# Minibinder changes against an Aquificales response regulatory domain

The target was a response regulatory domain-containing protein from Aquificales, possibly just one domain of it, and the starting design was a helical minibinder of 92 residues. All structures and binding effects described here were predicted by computation, not measured at the bench.

Target sequence: MEKVLIIDENLMLNSKIKQLATLAGYEAKIIAFFKEKDLSKIDEFNPDFVIVNLESKRNPVFELIPKIKEKNVKIVGYCGHTRTDLAGKAKEFGVDFVATNGMITSQLPQILEGIKKGIA

Starting design: NKISLTKKQARELFKRVVKLLRKRAKEAGKKFTKFQEYFIDVIRQMFEKLADDMVFILEQFEKSLKEADPENAEFFKDLIEIFKKELKKFVN

Here is the predicted structure of the unmutated complex.
Amino acid sequence: MEKVLIIDENLMLNSKIKQLATLAGYEAKIIAFFKEKDLSKIDEFNPDFVIVNLESKRNPVFELIPKIKEKNVKIVGYCGHTRTDLAGKAKEFGVDFVATNGMITSQLPQILEGIKKGIA
Amino acid sequence: NKISLTKKQARELFKRVVKLLRKRAKEAGKKFTKFQEYFIDVIRQMFEKLADDMVFILEQFEKSLKEADPENAEFFKDLIEIFKKELKKFVN
Repeated sequence: MEKVLIIDENLMLNSKIKQLATLAGYEAKIIAFFKEKDLSKIDEFNPDFVIVNLESKRNPVFELIPKIKEKNVKIVGYCGHTRTDLAGKAKEFGVDFVATNGMITSQLPQILEGIKKGIA
Repeated sequence: NKISLTKKQARELFKRVVKLLRKRAKEAGKKFTKFQEYFIDVIRQMFEKLADDMVFILEQFEKSLKEADPENAEFFKDLIEIFKKELKKFVN
């Protein structure tokens, strides 16, 4: 069973993403508050995808992204559609795909399949 | 104005709030949906990590109420009411 780890404290977004992932057959885990000391939890859970809210106010996501990339895990970032600054920064930091909030809450399975097939 | 609890107090408050929230749902002939159980898990993490900032936790519940569909709006209305009432018992 493929696994997704969701790093986001936003109740509505993280719960919807977990719902979509679970319905698509993924094992999904939410860690709402994730700091550098929590990086070992990625090794323990061994996810195929890490999904991060780029607008998080409580998680240092841009400090985390390079360290997560070192673990050879695919990273999906999301933010509001007007936050092209965050989308651009995430691409520079090596995020594998950047979605809008609308895309992540409606098309998550298609995004993950696209990354697996190398088309995203 | 920041409201701070110990980790032990925050855990106790979480358990009490969830117990009362489930009791209210049961009295209405309902169970939490699977989606609402995901909220409970994230709320548990909030209480574990943000015991020192109960105001921020309340703000997140109020934000969620504003964004929720009608079914989940009822859940967050009940959650906010119960949380405020039970929190007062720790800070009086």

The binder rested mainly on its second helix. Its Phe35, Tyr38 and Phe39 lay along the target helix running from Leu11 to Gln19, while its Val42, Ile43, Met46 and Phe76 gathered around target Leu11. Binder Gln45 hydrogen-bonded to the backbone of target Ile30 and Ala32. Further along, binder Met46, Lys49 and Leu50 met target Phe33, and binder Asp53 and Phe56 reached target Arg58.

Each mutant was compared with the reference, meaning the best design up to that point.

## 1. E67K

E67K was predicted to bind far more weakly than the starting design. Glu67, in the binder's third helix, had only grazed target Asn10 and Met12, and with lysine the complex could not be placed reliably. The target carries several lysines near this site, so added positive charge may have been unwelcome.

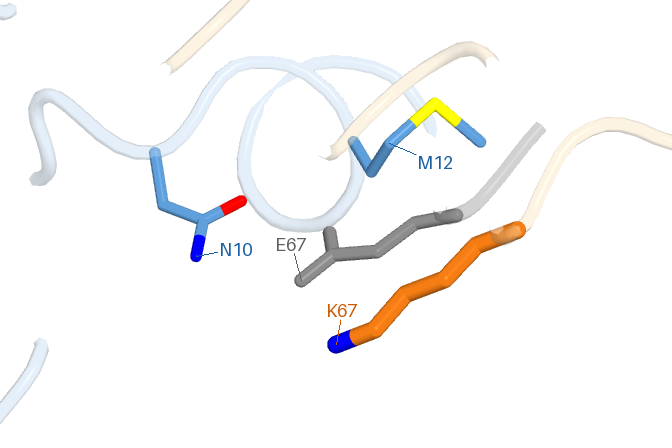
E67K beside target Asn10 and Met12, with the old side chain in gray, the new one in orange and target residues in blue. Dashes in these pictures mark polar contacts in a single prediction; the text follows the consensus of the predictions, so the two can differ.

## 2. I80V

I80V underperformed badly in silico. Ile80, in the binder's fourth helix, had no persistent contact with the target, yet the valine mutant found no dependable binding mode. The interface did not explain this; losing a methyl group may have disturbed the binder's own packing.

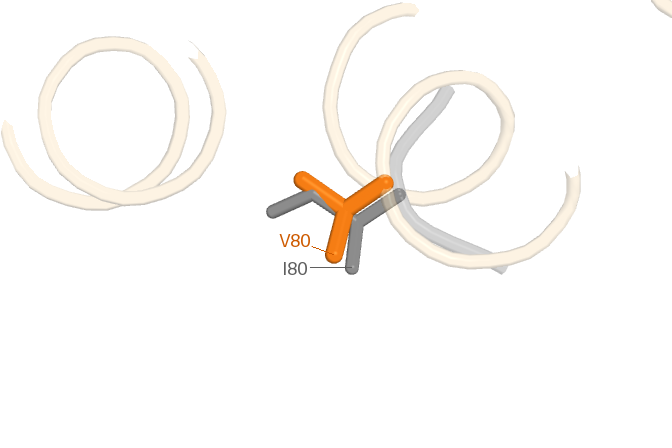
I80V, with no target residue close enough to be drawn.

## 3. Q45Y

The Q45Y change was predicted to be strongly deleterious. Binder Gln45 had hydrogen-bonded to the backbone of target Ile30 and Ala32 and leaned against Ala32 and Phe33. Tyrosine left the docking uncertain, probably because a bulky ring cannot reproduce the way a slim amide donates and accepts hydrogen bonds along exposed backbone.

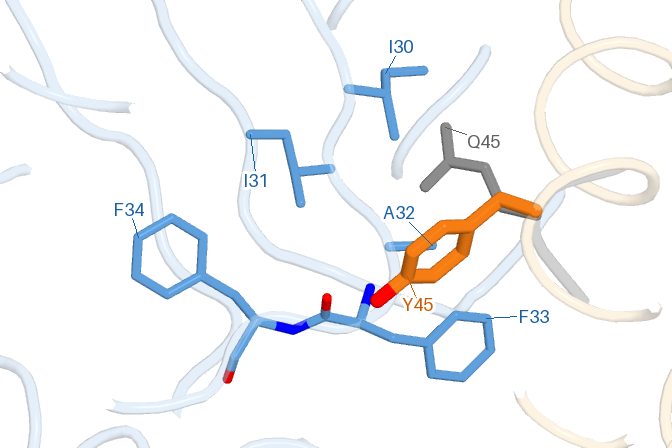
Q45Y laid onto the earlier design's pose, beside target Ile30 through Phe34.

## 4. M46F

M46F was predicted to bind more tightly. In the binder's second helix, phenylalanine kept the methionine's contacts with target Leu11 and Phe33 and also reached Glu9. A broad, rigid ring plausibly filled this largely hydrophobic patch better than a flexible chain.

Nearby, binder Phe35 and Ser64 gained target Met12, and binder Val42 gained Asn14. Phe35 lost target Gln19, and binder Phe39 lost Met12 and Ser15. This mutant became the reference.

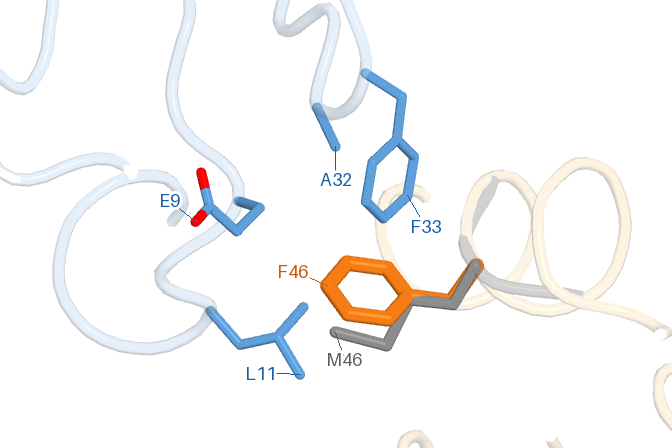
M46F among target Glu9, Leu11, Ala32 and Phe33.

## 5. Q60R

Q60R fell far short of the new reference in silico. Gln60, on the binder's third helix, had merely brushed target Leu11, and arginine gave no trustworthy complex. A long, charged side chain may have been hard to accommodate beside the hydrophobic center of the interface.

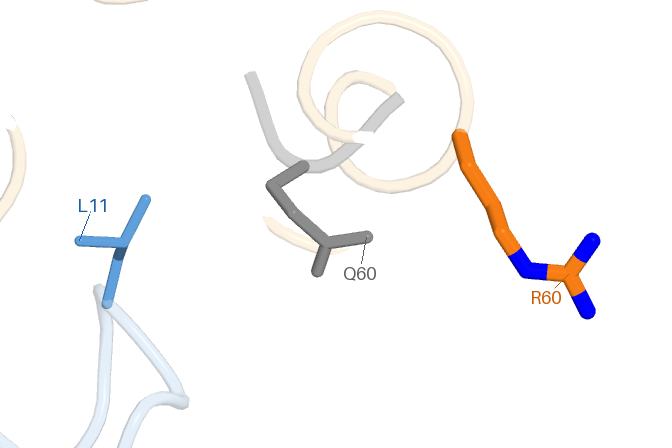
Q60R laid onto the earlier design's pose, near target Leu11.

## 6. Y38R

Much weaker binding was predicted for Y38R. Binder Tyr38 had spread over Ser15, Lys18 and Gln19 of the target helix, whereas the arginine mutant could not be docked with confidence. It likely suffered both from losing the ring and from bringing positive charge close to Lys18.

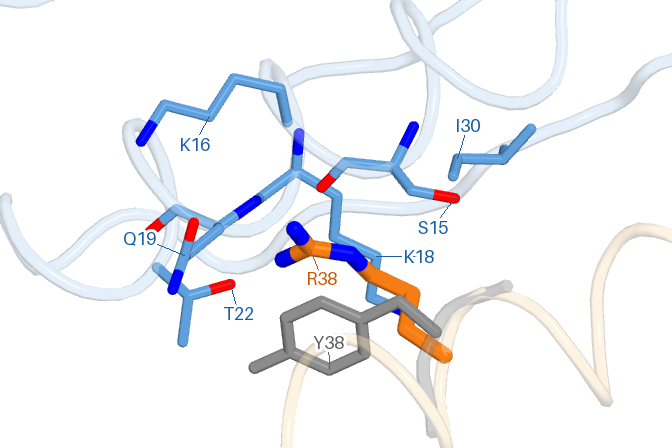
Y38R laid onto the earlier design's pose, with target residues including Ser15, Lys18 and Gln19.

## 7. F56Y

F56Y outperformed the reference in silico. Both the old and new rings, in the binder's third helix, lay against target Arg58, so the contacts did not account for the gain. Tyrosine's hydroxyl may have suited the polar surroundings of an arginine, though no new hydrogen bond appeared. The reference now carried M46F/F56Y.

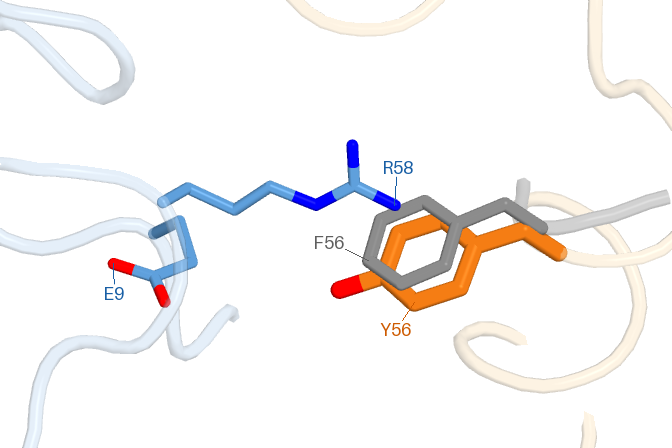
F56Y with target Glu9 and Arg58.

## 8. K63E

For K63E, the predicted effect was severely deleterious. Lys63 of the binder's third helix had only skimmed target Asn10, and glutamate left no well-defined complex. So faint a contact explained little. The charge reversal might have caused repulsion from binder Glu59 and Glu67, each a helical turn away.

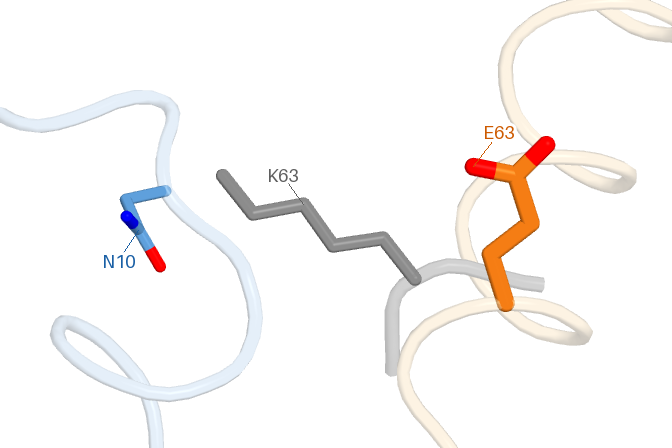
K63E laid onto the earlier design's pose, near target Asn10.

## 9. F35Q

F35Q was predicted to bind much more weakly. Phe35, early in the binder's second helix, had covered target Met12, Ser15 and Lys16; with glutamine, no reliable arrangement emerged. The ring probably supplied a nonpolar surface for the methionine and the lysine's hydrocarbon stem that an amide could not replace.

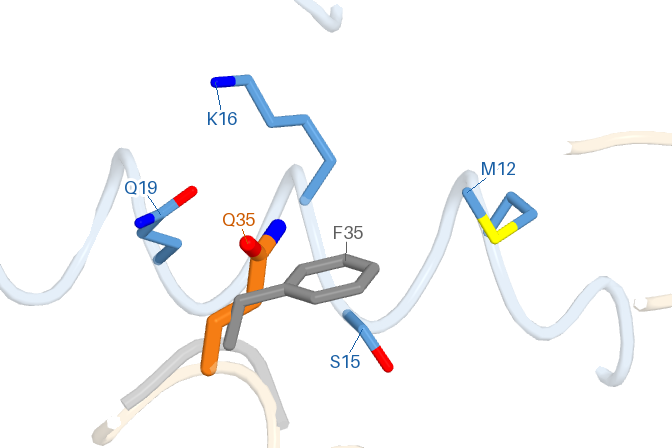
F35Q laid onto the earlier design's pose, beside target Met12, Ser15, Lys16 and Gln19.

## 10. Y38D

Y38D underperformed in silico. Aspartate formed a salt bridge with target Lys18 but gave up the tyrosine's contacts with Ser15 and Gln19. Binder Phe35 also lost target Lys16, and binder Val42 lost Asn14. Negative charge seemed better tolerated here than arginine's positive charge, but the ion pair apparently did not repay the lost coverage.

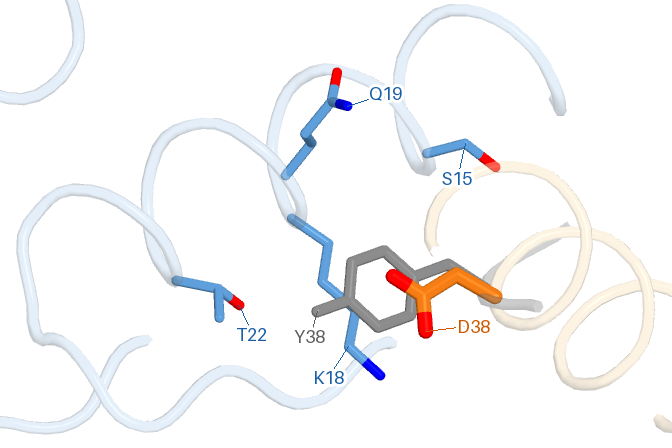
Y38D with target Ser15, Lys18, Gln19 and Thr22.

## 11. F35E

F35E was predicted to be highly deleterious. The binder's ring over target Met12, Ser15 and Lys16 was again removed, and again the placement became uncertain. Glutamate could in principle pair with Lys16, but it fared poorly, as glutamine had, suggesting that this position needed nonpolar bulk.

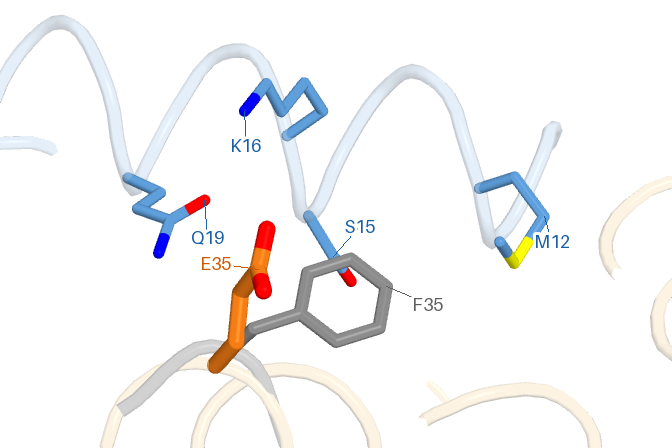
F35E laid onto the earlier design's pose, beside target Met12, Ser15, Lys16 and Gln19.

## 12. F46A

F46A was predicted to bind far more weakly. Where binder Phe46 had spanned target Glu9, Leu11 and Phe33, alanine scarcely reached Leu11, and the binder shifted. Its Tyr38, Val42 and Ile43 lost target Lys18, Asn14 and Leu11, respectively.

Binder Phe35 gained target Gln19, Tyr56 gained Glu9, and Asp53 formed a salt bridge with Arg58. These peripheral gains evidently could not offset emptying the center.

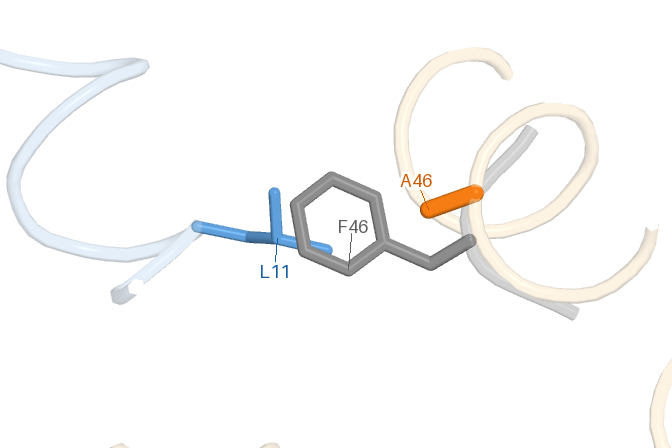
F46A near target Leu11, with the old binder laid onto the new pose.

## 13. Y38L

Weaker binding was also predicted for Y38L. Leucine retained target Lys18 and Gln19 but no longer met Ser15. Taken with the arginine and aspartate mutants, this suggested that the breadth of binder Tyr38 mattered, and that hydrophobicity alone was insufficient.

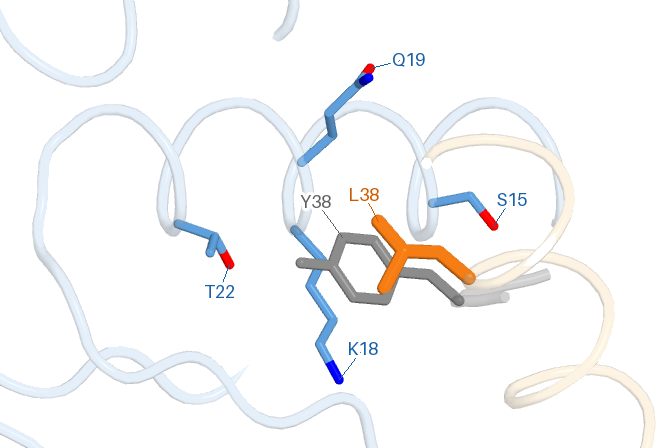
Y38L with target Ser15, Lys18, Gln19 and Thr22.

## 14. F39Q

F39Q was predicted to be beneficial. In the reference, binder Phe39 touched only target Leu11. Gln39 gave that up and hydrogen-bonded through its own backbone to target Ser15. Binder Phe35 traded target Met12 for Gln19, and binder Phe76 regained Leu11.

Because the new bond used the backbone, the gain may have come from the helix settling better without the ring. The reference became F39Q/M46F/F56Y.

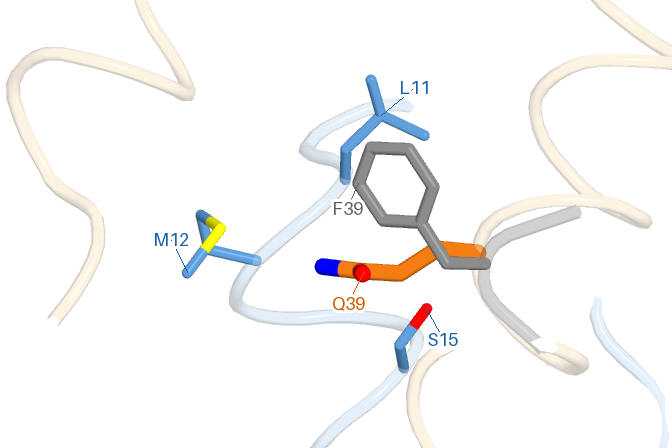
F39Q with target Leu11, Met12 and Ser15.

## 15. E67Q

E67Q was predicted to be neutral. Binder Glu67 had lightly touched target Asn10 and Met12, and glutamine grazed only Met12. Negative charge therefore seemed dispensable, and the earlier lysine result, though obtained in a different background, more likely reflected that residue's positive charge or length. The reference was kept.

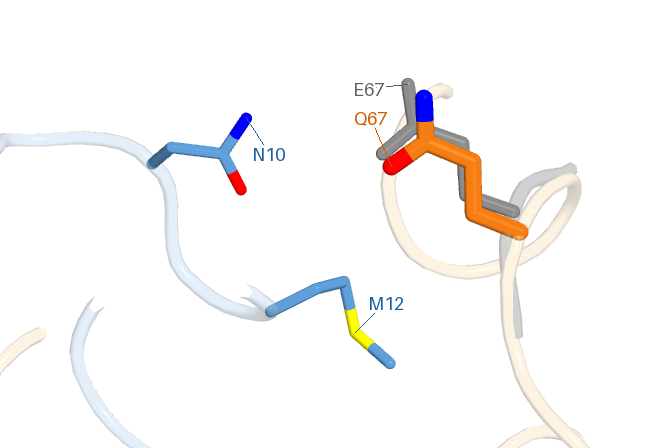
E67Q near target Asn10 and Met12.

## 16. V42S

V42S performed about as well as the reference in silico. In the binder's second helix, valine had nestled against target Leu11, Asn14 and Ile30, while serine instead hydrogen-bonded to Asn14. Binder Gln39 gained a hydrogen bond to the backbone of target Leu11, and binder Asp53 a salt bridge with Arg58. The polar gains appeared to balance the lost packing, and the change was not carried forward.

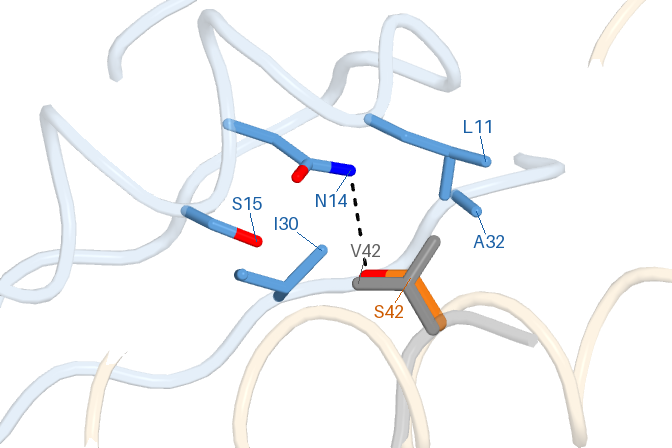
V42S among target Leu11, Asn14, Ser15, Ile30 and Ala32.

## 17. F46V

F46V underperformed by a wide margin in silico. Valine kept target Phe33 but lost Glu9 and Leu11, although binder Phe35 recovered target Met12. Like alanine, it seemed too short to bridge Leu11 and Phe33, as both methionine and phenylalanine had done.

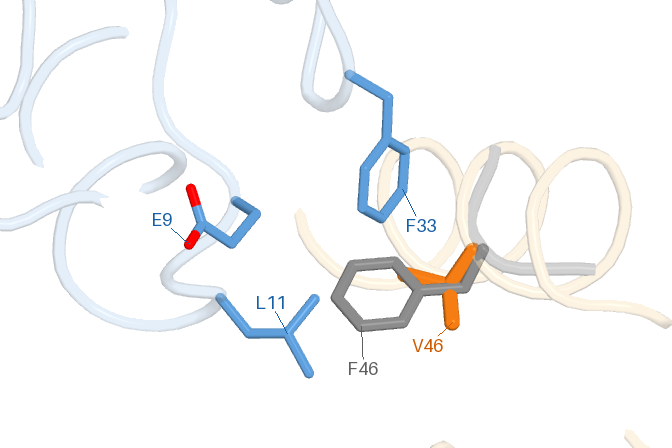
F46V with target Glu9, Leu11 and Phe33.

## The final design

The best design carried F39Q/M46F/F56Y. It was predicted to bind far more tightly than the starting design, and its interface was modelled with confidence.

Final sequence: NKISLTKKQARELFKRVVKLLRKRAKEAGKKFTKFQEYQIDVIRQFFEKLADDMVYILEQFEKSLKEADPENAEFFKDLIEIFKKELKKFVN

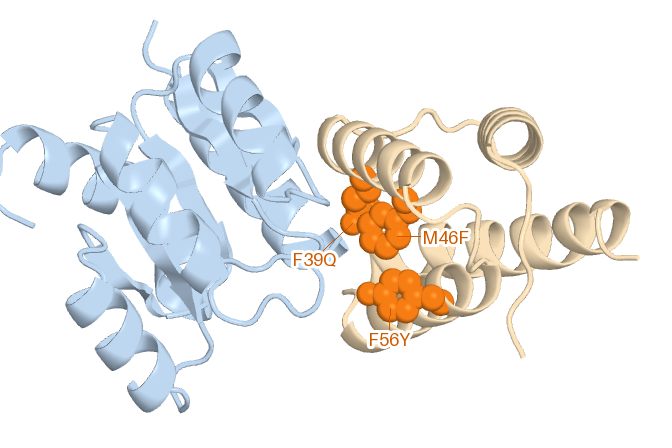
The whole final complex, with the target in pale blue, the binder in pale orange and the side chains that differ from the start as orange spheres.

## What this target wants

The predictions favored a hydrophobic center around target Leu11 and Phe33, bridged by a large side chain at binder position 46, where phenylalanine did best. Binder Val42, Ile43, Phe61 and Phe76 completed the cover of Leu11. Along the target helix, they favored rings at binder positions 35 and 38, with glutamine rather than phenylalanine at 39. They also favored Gln45 against the target backbone at Ile30 and Ala32, and Tyr56 against target Arg58. Serine at binder position 42 and glutamine at 67 were tolerated.

The changes predicted to weaken binding, and so to be avoided, were small residues at binder position 46, polar replacements at 35, loss of the ring at 38, tyrosine at 45 and new positive charges at 38, 60 or 67. Binder Lys63 and Ile80 also appeared worth keeping, despite little or no contact with the target.